A binder at this site must grip a surface built mostly of β-strands, where nonpolar side chains lie among charged groups and backbone amides, and every polar group it buries needs a partner to replace water. The target is galectin-3-like isoform X2 from Percomorphaceae, possibly a single domain of it, and the binder is a nanobody. All structures and binding outcomes here are computed rather than measured.

Target sequence: MTMAVLSSSTCGSHWFKVDFVKGSDVVFHFNPRFSEETIVRNSNVDGSWGPEEREGGFPFVQGQRFELKILVEEDSFKVAVDGTHLLEYEHRVGGLEEVTLLRVTGDVVLHSAAPSMI

Starting nanobody: QVQLQESGGGLVQAGGSLRLSCAASGTISRFAVMGWYRQAPGKEREFVATISSGGYTNYADSVKGRFTISRDNAKNTVYLQMNSLKPEDTAVYYCAVSLFGFLVETDASGYWGQGTQVTVSS

Predicted starting complex, target first:
């Protein structure tokens, strides 16, 4: 059972993303966008983005530190911010054991990022 | 508790090849992800490649088509075959291991080797 734990601060005003990468695919794209006050979630498979998921709250505040936890469960990713559950994202892509890379990009300062066992 | 030892670095002419090796000793999970990062003088450390125990790979765009990562699970050893080397590839190359299923592109918070210097002359 695997969880990604990020301790970060937002450092700009546009967006950041966290991608779980399997080869050339993005199995889970987690993309908070400040200008839209929306967290866009999606997957990219064989070069193509699927339908966006956008519902839910936006707990990120520009310039403030946060802890982001993304738990990899059997049927979904569960996301929590500062210890509070935020959203679930049902798996669209199998073979999650072959995800080797976590990519963090955008207007965010990464203070730490690590896999963790629960 | 995991020790990593890189080898295979050196000086090479542009267009040449090198093969890096990294042996892991101590206790590692057979599910560990192994990888390579590099740091050029005056630059931030950057991701180069990762490989799972099942052979799934990821590469940085700057090395795709020129570098190949592989591993020998029986020896707990990861390799980086570097072909068509460019002066821009000059860096200290670090081996990394994550015991829990992925490495982070911008920061490897698992176990690290001490690095091996690769210098590509023009």
């Amino acid at each position: 059972m695997t969880m990604a734990v990020l301790s970060s601060s937002t450092c700009g005003s546009h967006w950041f993303k966290v991608d779980f990468v399997k080869g050339s695919d993005v199995v889970f794209h987690f993309n908070p966008r400040f200008s839209e006050e929306t967290i866009v979630r999606n997957s990219n498979v064989d070069g193509s983005w699927g339908p966006e998921e956008r519902e839910g709250g936006f707990p990120f505040v520009q310039g403030q530190r946060f802890e982001l936890k993304i738990l990899v469960e059997e049927d979904s990713f569960k996301v929590a911010v500062d210890g509070t559950h935020l959203l679930e994202y049902e798996h669209r892509v199998g073979g999650l054991e072959e995800v080797t890379l976590l990519r963090v990009t955008g207007d965010v300062v990464l203070h730490s990022a690590a896999p963790s066992m629960i | 508790q995991v020790q990593l030892q890189e080898s295979g670095g050196g000086l090479v002419q542009a267009g040449g090849s090198l093969r890096l090796s990294c042996a892991a000793s101590g206790t590692i999970s057979r599910f560990a992800v192994m990888g390579w990062y590099r740091q050029a003088p005056g630059k931030e450390r950057e991701f180069v490649a990762t490989i799972s125990s099942g052979g799934y790979t990821n590469y940085a765009d700057s090395v795709k088509g020129r570098f190949t990562i592989s591993r020998d699970n029986a020896k707990n050893t990861v390799y980086l075959q570097m072909n068509s080397l460019k002066p821009e590839d000059t860096a200290v190359y670090y081996c990394a291991v994550s015991l829990f299923g992925f490495l982070v592109e911008t920061d490897a918070s698992g176990y690290w080797g001490q690095g091996t210097q690769v210098t590509v002359s023009s």

Numbering is sequential along each chain, not by an antibody scheme. Replacements are always in the binder, and each variant is compared with the baseline, the best design up to that point.

At the start, L103 and E105 in the binder's CDR3 form backbone hydrogen bonds with the target strand carrying T100 and L102, and E105 makes a salt bridge with target R103. Binder F100, F102 and V104 add nonpolar contacts. CDR1 and CDR2 gather around target T100 and E98, while framework F47 rests on target L101.

There is reason to expect that G101F makes binding weaker. The CDR3 glycine only grazes target V99 and T100, and the variant cannot be placed reliably. The loop may need the small size or backbone freedom of glycine, which is retained.

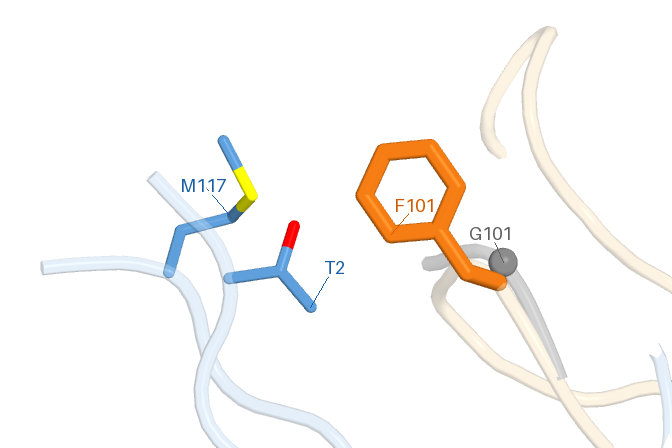
G101F near target T2 and M117, with the old residue in gray, the new side chain in orange and target residues in blue. Each close-up shows one of several predicted models, with close polar atoms joined by dashes; the description keeps to bonds found in a majority of the models.

Swap in G101L, L103P and V104N, and the nanobody ends up a far weaker predicted binder. Its new contacts are uncertain, but proline lacks an amide hydrogen and could break the backbone pairing of L103 with target T100 and L102. Asparagine also puts a polar group where valine meets target A113. The baseline stands.

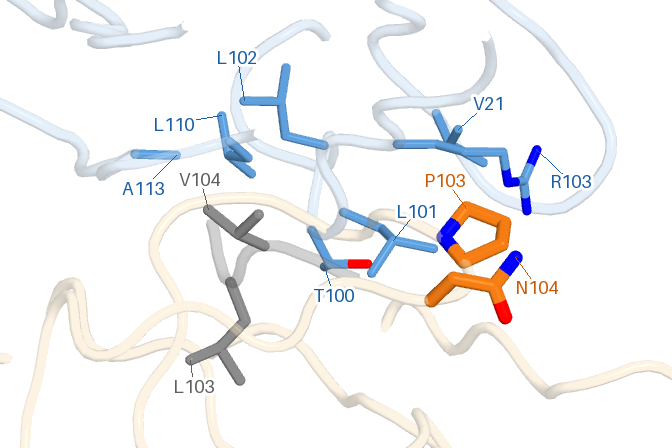
L103P and V104N, overlaid on the baseline pose, with target T100, L102 and A113.

For T50L, E105G and T106S together, predicted binding worsens sharply, and no dependable pose emerges. Leucine cannot supply the hydrogen bond from T50 to target T100, nor glycine the salt bridge to target R103. These losses plausibly matter more than trimming T106, which only skims target V104 and L110. None is kept.

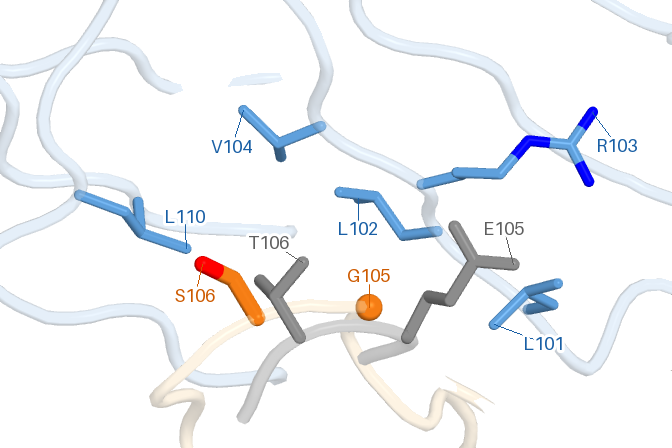
E105G and T106S with target L101, R103, V104 and L110.

Carrying I51M and V104I, the binder is expected to engage the target less readily. In the baseline, I51 of CDR2 has marginal contact with target T100, and binder V104 lies against target A113. Both replacements preserve nonpolar character, and the contacts do not explain the loss. Both are dropped.

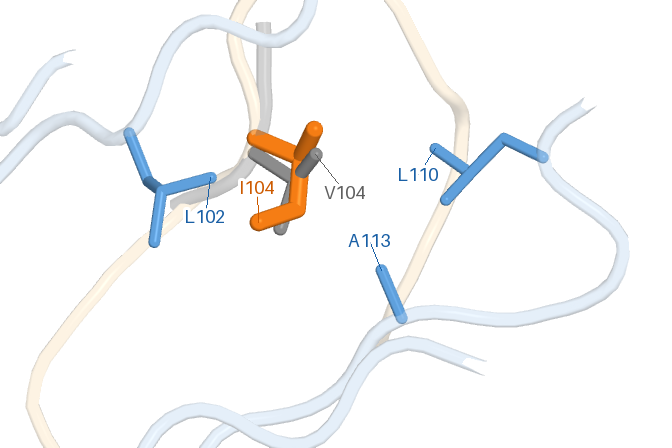
V104I with target L102, L110 and A113.

With G54K, L103N and S109Y, the modelled hold on the target loosens greatly, so the baseline stays. G54 has no persistent contact, whereas L103 pairs with the target strand and S109 hydrogen-bonds to the backbone of target A113. The new arrangement is unresolved, but asparagine may favor strand geometry less, and tyrosine may be too long to replace serine's bond.

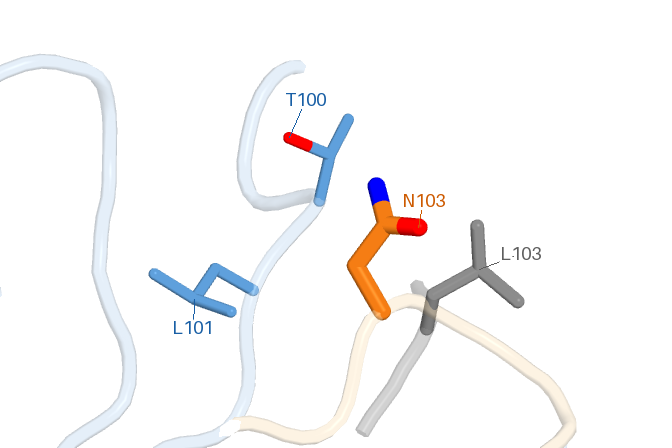
L103N beside target T100 and L101.

L103F, E105D and S109V can be expected to make binding much weaker, and are set aside. Aspartate keeps the charge of E105 but may fall short of target R103, while valine has no hydroxyl for the backbone of target A113. Without a trustworthy pose, neither effect can be separated from the added bulk at binder position 103.

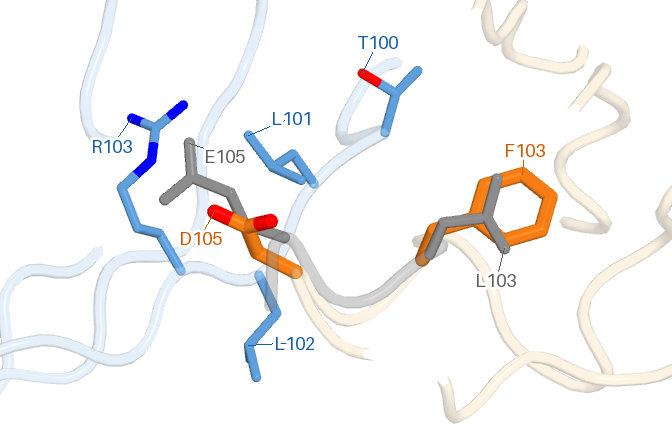
E105D and L103F along target T100 to R103.

Introduce Y56I, G101Y and S109T, and the result is a much poorer binder in prediction, with no settled placement. The variant removes the ring lying against target E98, branches the serine that bonds to target A113, and again enlarges G101. That enlargement is a plausible contributor, given G101F. The baseline is unchanged.

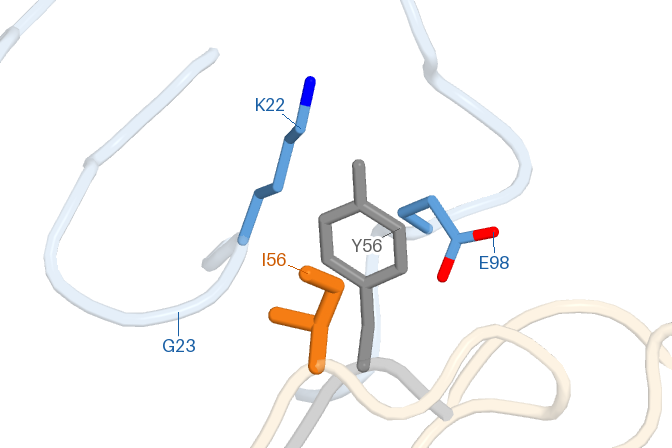
Y56I with target K22, G23 and E98.

When Y56W, F100I and F102R are combined, computed binding deteriorates severely. Baseline Y56 meets target E98, F100 covers target P115 and M117, and F102 sits among target T2, A4, T100, L102 and P115. Burying arginine in that largely nonpolar patch is probably costly, although the new geometry is uncertain and the other replacements may contribute. All are discarded.

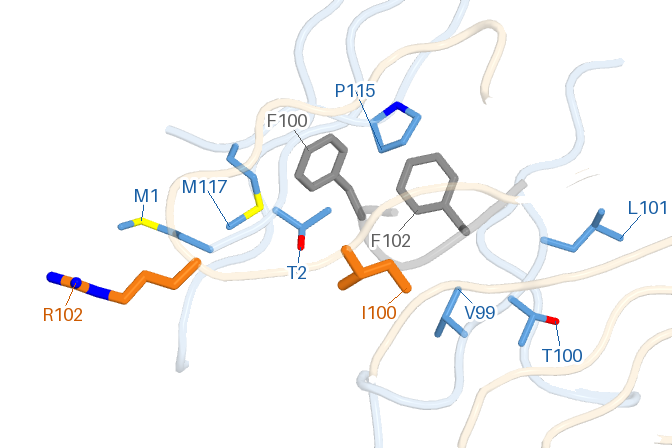
F102R and F100I, overlaid on the baseline pose, with target T2, T100, P115 and M117.

Bearing V33T and I51Y, the nanobody is predicted to bind less readily, and neither is adopted. V33 in CDR1 leans on target T100, which I51 only brushes. The variant's contacts are unclear; added polarity at the first position or added bulk at the second could be responsible.

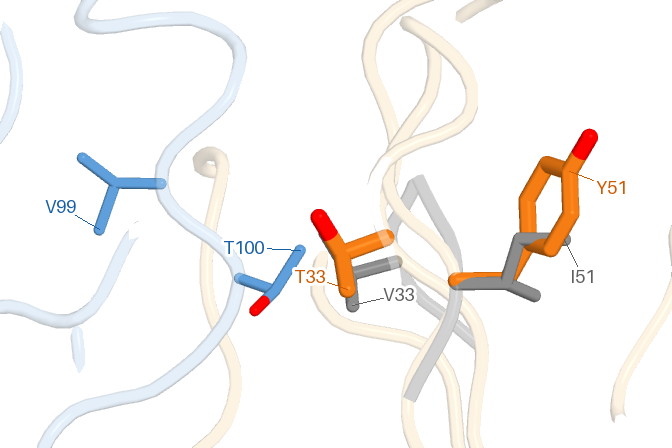
V33T and I51Y near target V99 and T100.

With G54R, S98Y and L103V, the predicted hold loosens greatly. In the baseline, G54 makes no lasting contact, S98 in CDR3 just reaches target P115, and L103 pairs with the backbone of target T100 and L102. The variant's placement is uncertain, but tyrosine could crowd the base of the loop, and valine may not fill the space left by leucine. None is carried forward.

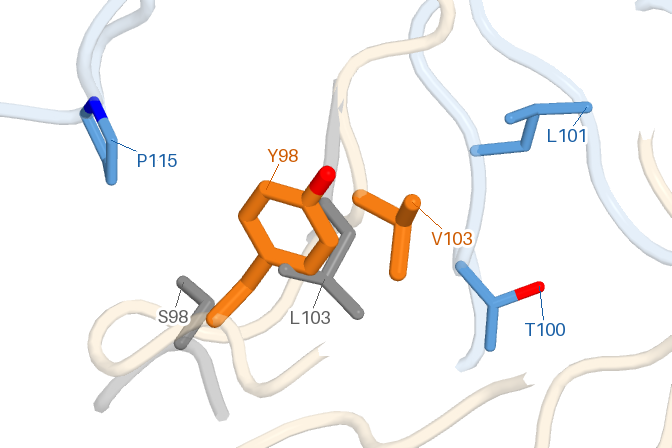
L103V and S98Y with target T100, L101 and P115.

There is reason to expect that V33I, S53Y and F102W together make binding stronger. I33 keeps the contact with target T100, and Y53 just reaches target E98, where serine has no steady partner. W102 retains target T100, L102 and P115 while trading T2 and A4 for M3, F20, V99 and L101. Greater nonpolar burial is a reasonable explanation, though no replacement is isolated. All three enter the baseline.

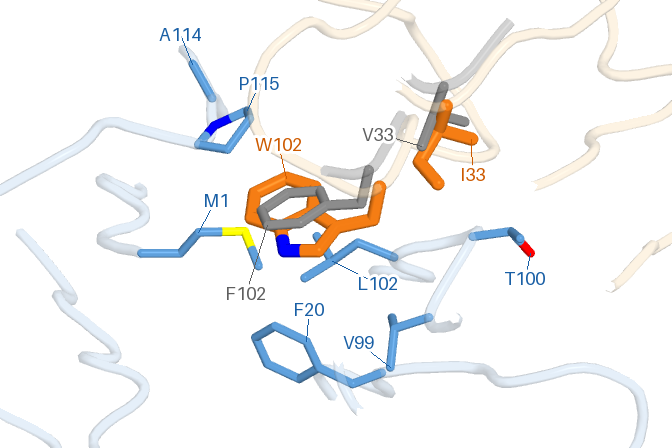
F102W and V33I with target F20, V99, T100, L102 and P115.

Swap in T50P, and the design ends up a stronger predicted binder. Threonine's hydrogen bond to target T100 gives way to contact through the proline ring. Elsewhere, binder N58 loses its bond to the backbone of target G23, and S109 its contact with target A114. Contacts alone hardly explain the gain; proline may fit more snugly or restrain the base of CDR2. It is carried forward.

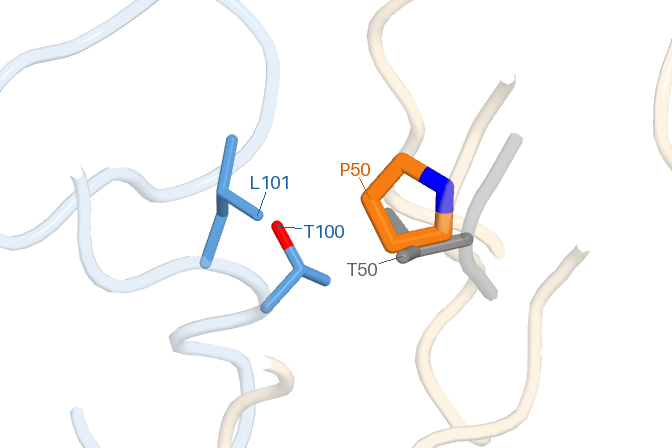
T50P beside target T100 and L101.

For P50T, W102F and E105F, predicted binding worsens sharply, and the pose is uncertain. P50T reverses the preceding replacement, and W102F shrinks a broadly buried ring. E105F removes the charge that pairs with target R103, a likely cost in view of the earlier variants there. The baseline remains.

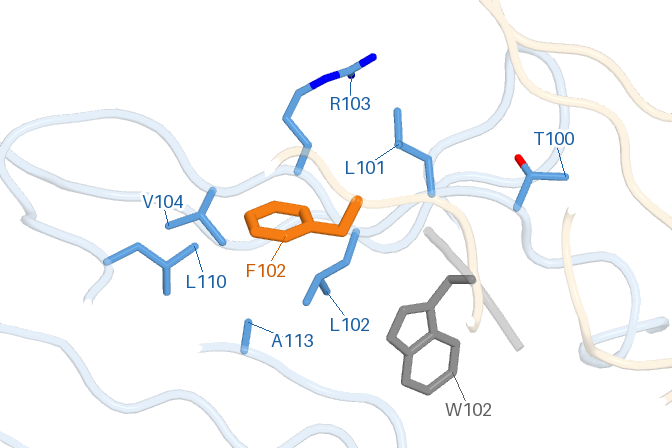
W102F, overlaid on the baseline pose, with target T100 to V104, L110 and A113.

Given L103S and E105R, the binder is expected to engage far less readily, and neither is retained. Both original residues pair with the target backbone. The new contacts cannot be assigned, but arginine would bring a positive charge toward target R103, and serine may support the strand less well than leucine.

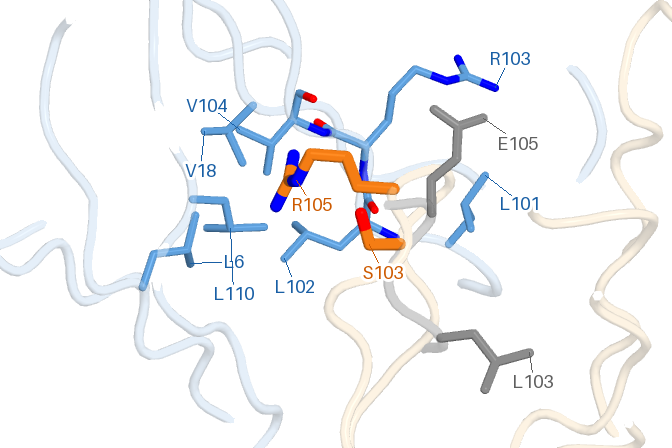
E105R and L103S, overlaid on the baseline pose, with target L101, L102 and R103.

With S52N, G101L and T106I, the modelled hold becomes far looser, and the baseline is kept. By now S52 hydrogen-bonds to target E98, while G101 lightly touches target P115 and T106 skims target V104 and L110. No reliable pose is available, but asparagine could disturb that bond, and leucine may crowd the loop.

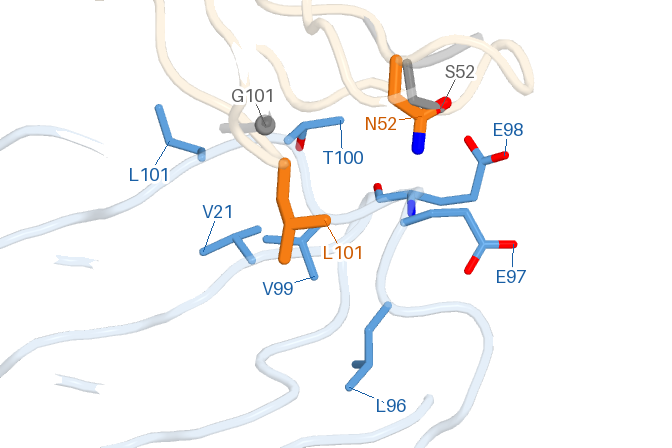
S52N and G101L, overlaid on the baseline pose, with target E98, V99 and T100.

S98A and W102F can be expected to make binding stronger, and both are adopted. A98 gives up serine's slight contact with target P115. F102 reaches less widely than tryptophan but keeps target A4, F20, L101, L102 and P115 and adds A114, while binder F100 gains contact with target P115 and S116. The loop may seat better as a whole, though neither replacement can be credited alone.

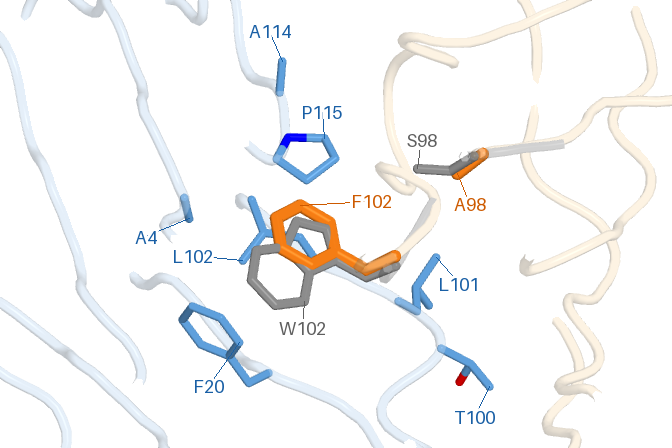
W102F and S98A with target A4, F20, L102, A114 and P115.

This variant is the best overall. It differs from the start by V33I, T50P, S53Y and S98A, has a confidently modelled interface, and is predicted to bind far better.

Final nanobody: QVQLQESGGGLVQAGGSLRLSCAASGTISRFAIMGWYRQAPGKEREFVAPISYGGYTNYADSVKGRFTISRDNAKNTVYLQMNSLKPEDTAVYYCAVALFGFLVETDASGYWGQGTQVTVSS

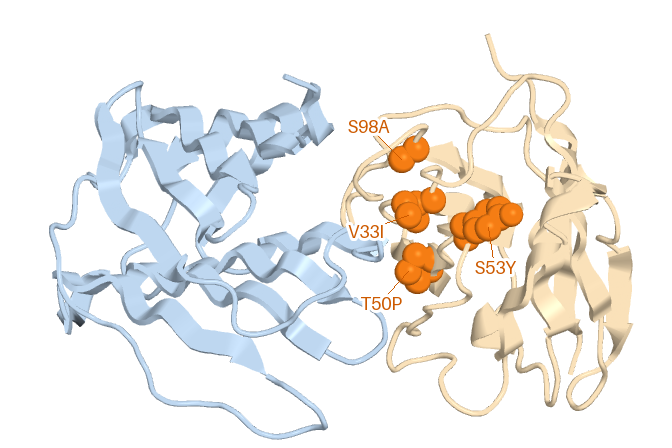
The final complex, with the target in pale blue, the binder in pale orange and side chains that differ from the start as orange spheres.

The predictions favor a CDR3 that pairs with the target strand through the backbones of L103 and E105, with glutamate reaching target R103. They favor aromatic residues at binder position 102, against the nonpolar patch around target F20, L102 and P115, and at position 100, over target P115 to M117, with glycine between them. Supporting contacts come from nonpolar I33 and P50 on target T100, F47 on target L101 and V104 on target A113, and from S52, the G54 backbone and Y56 at target E98. The predictions argue against bulk at binder position 101, a charge at 102, and replacing L103 or E105, although only the first is tested by a single replacement.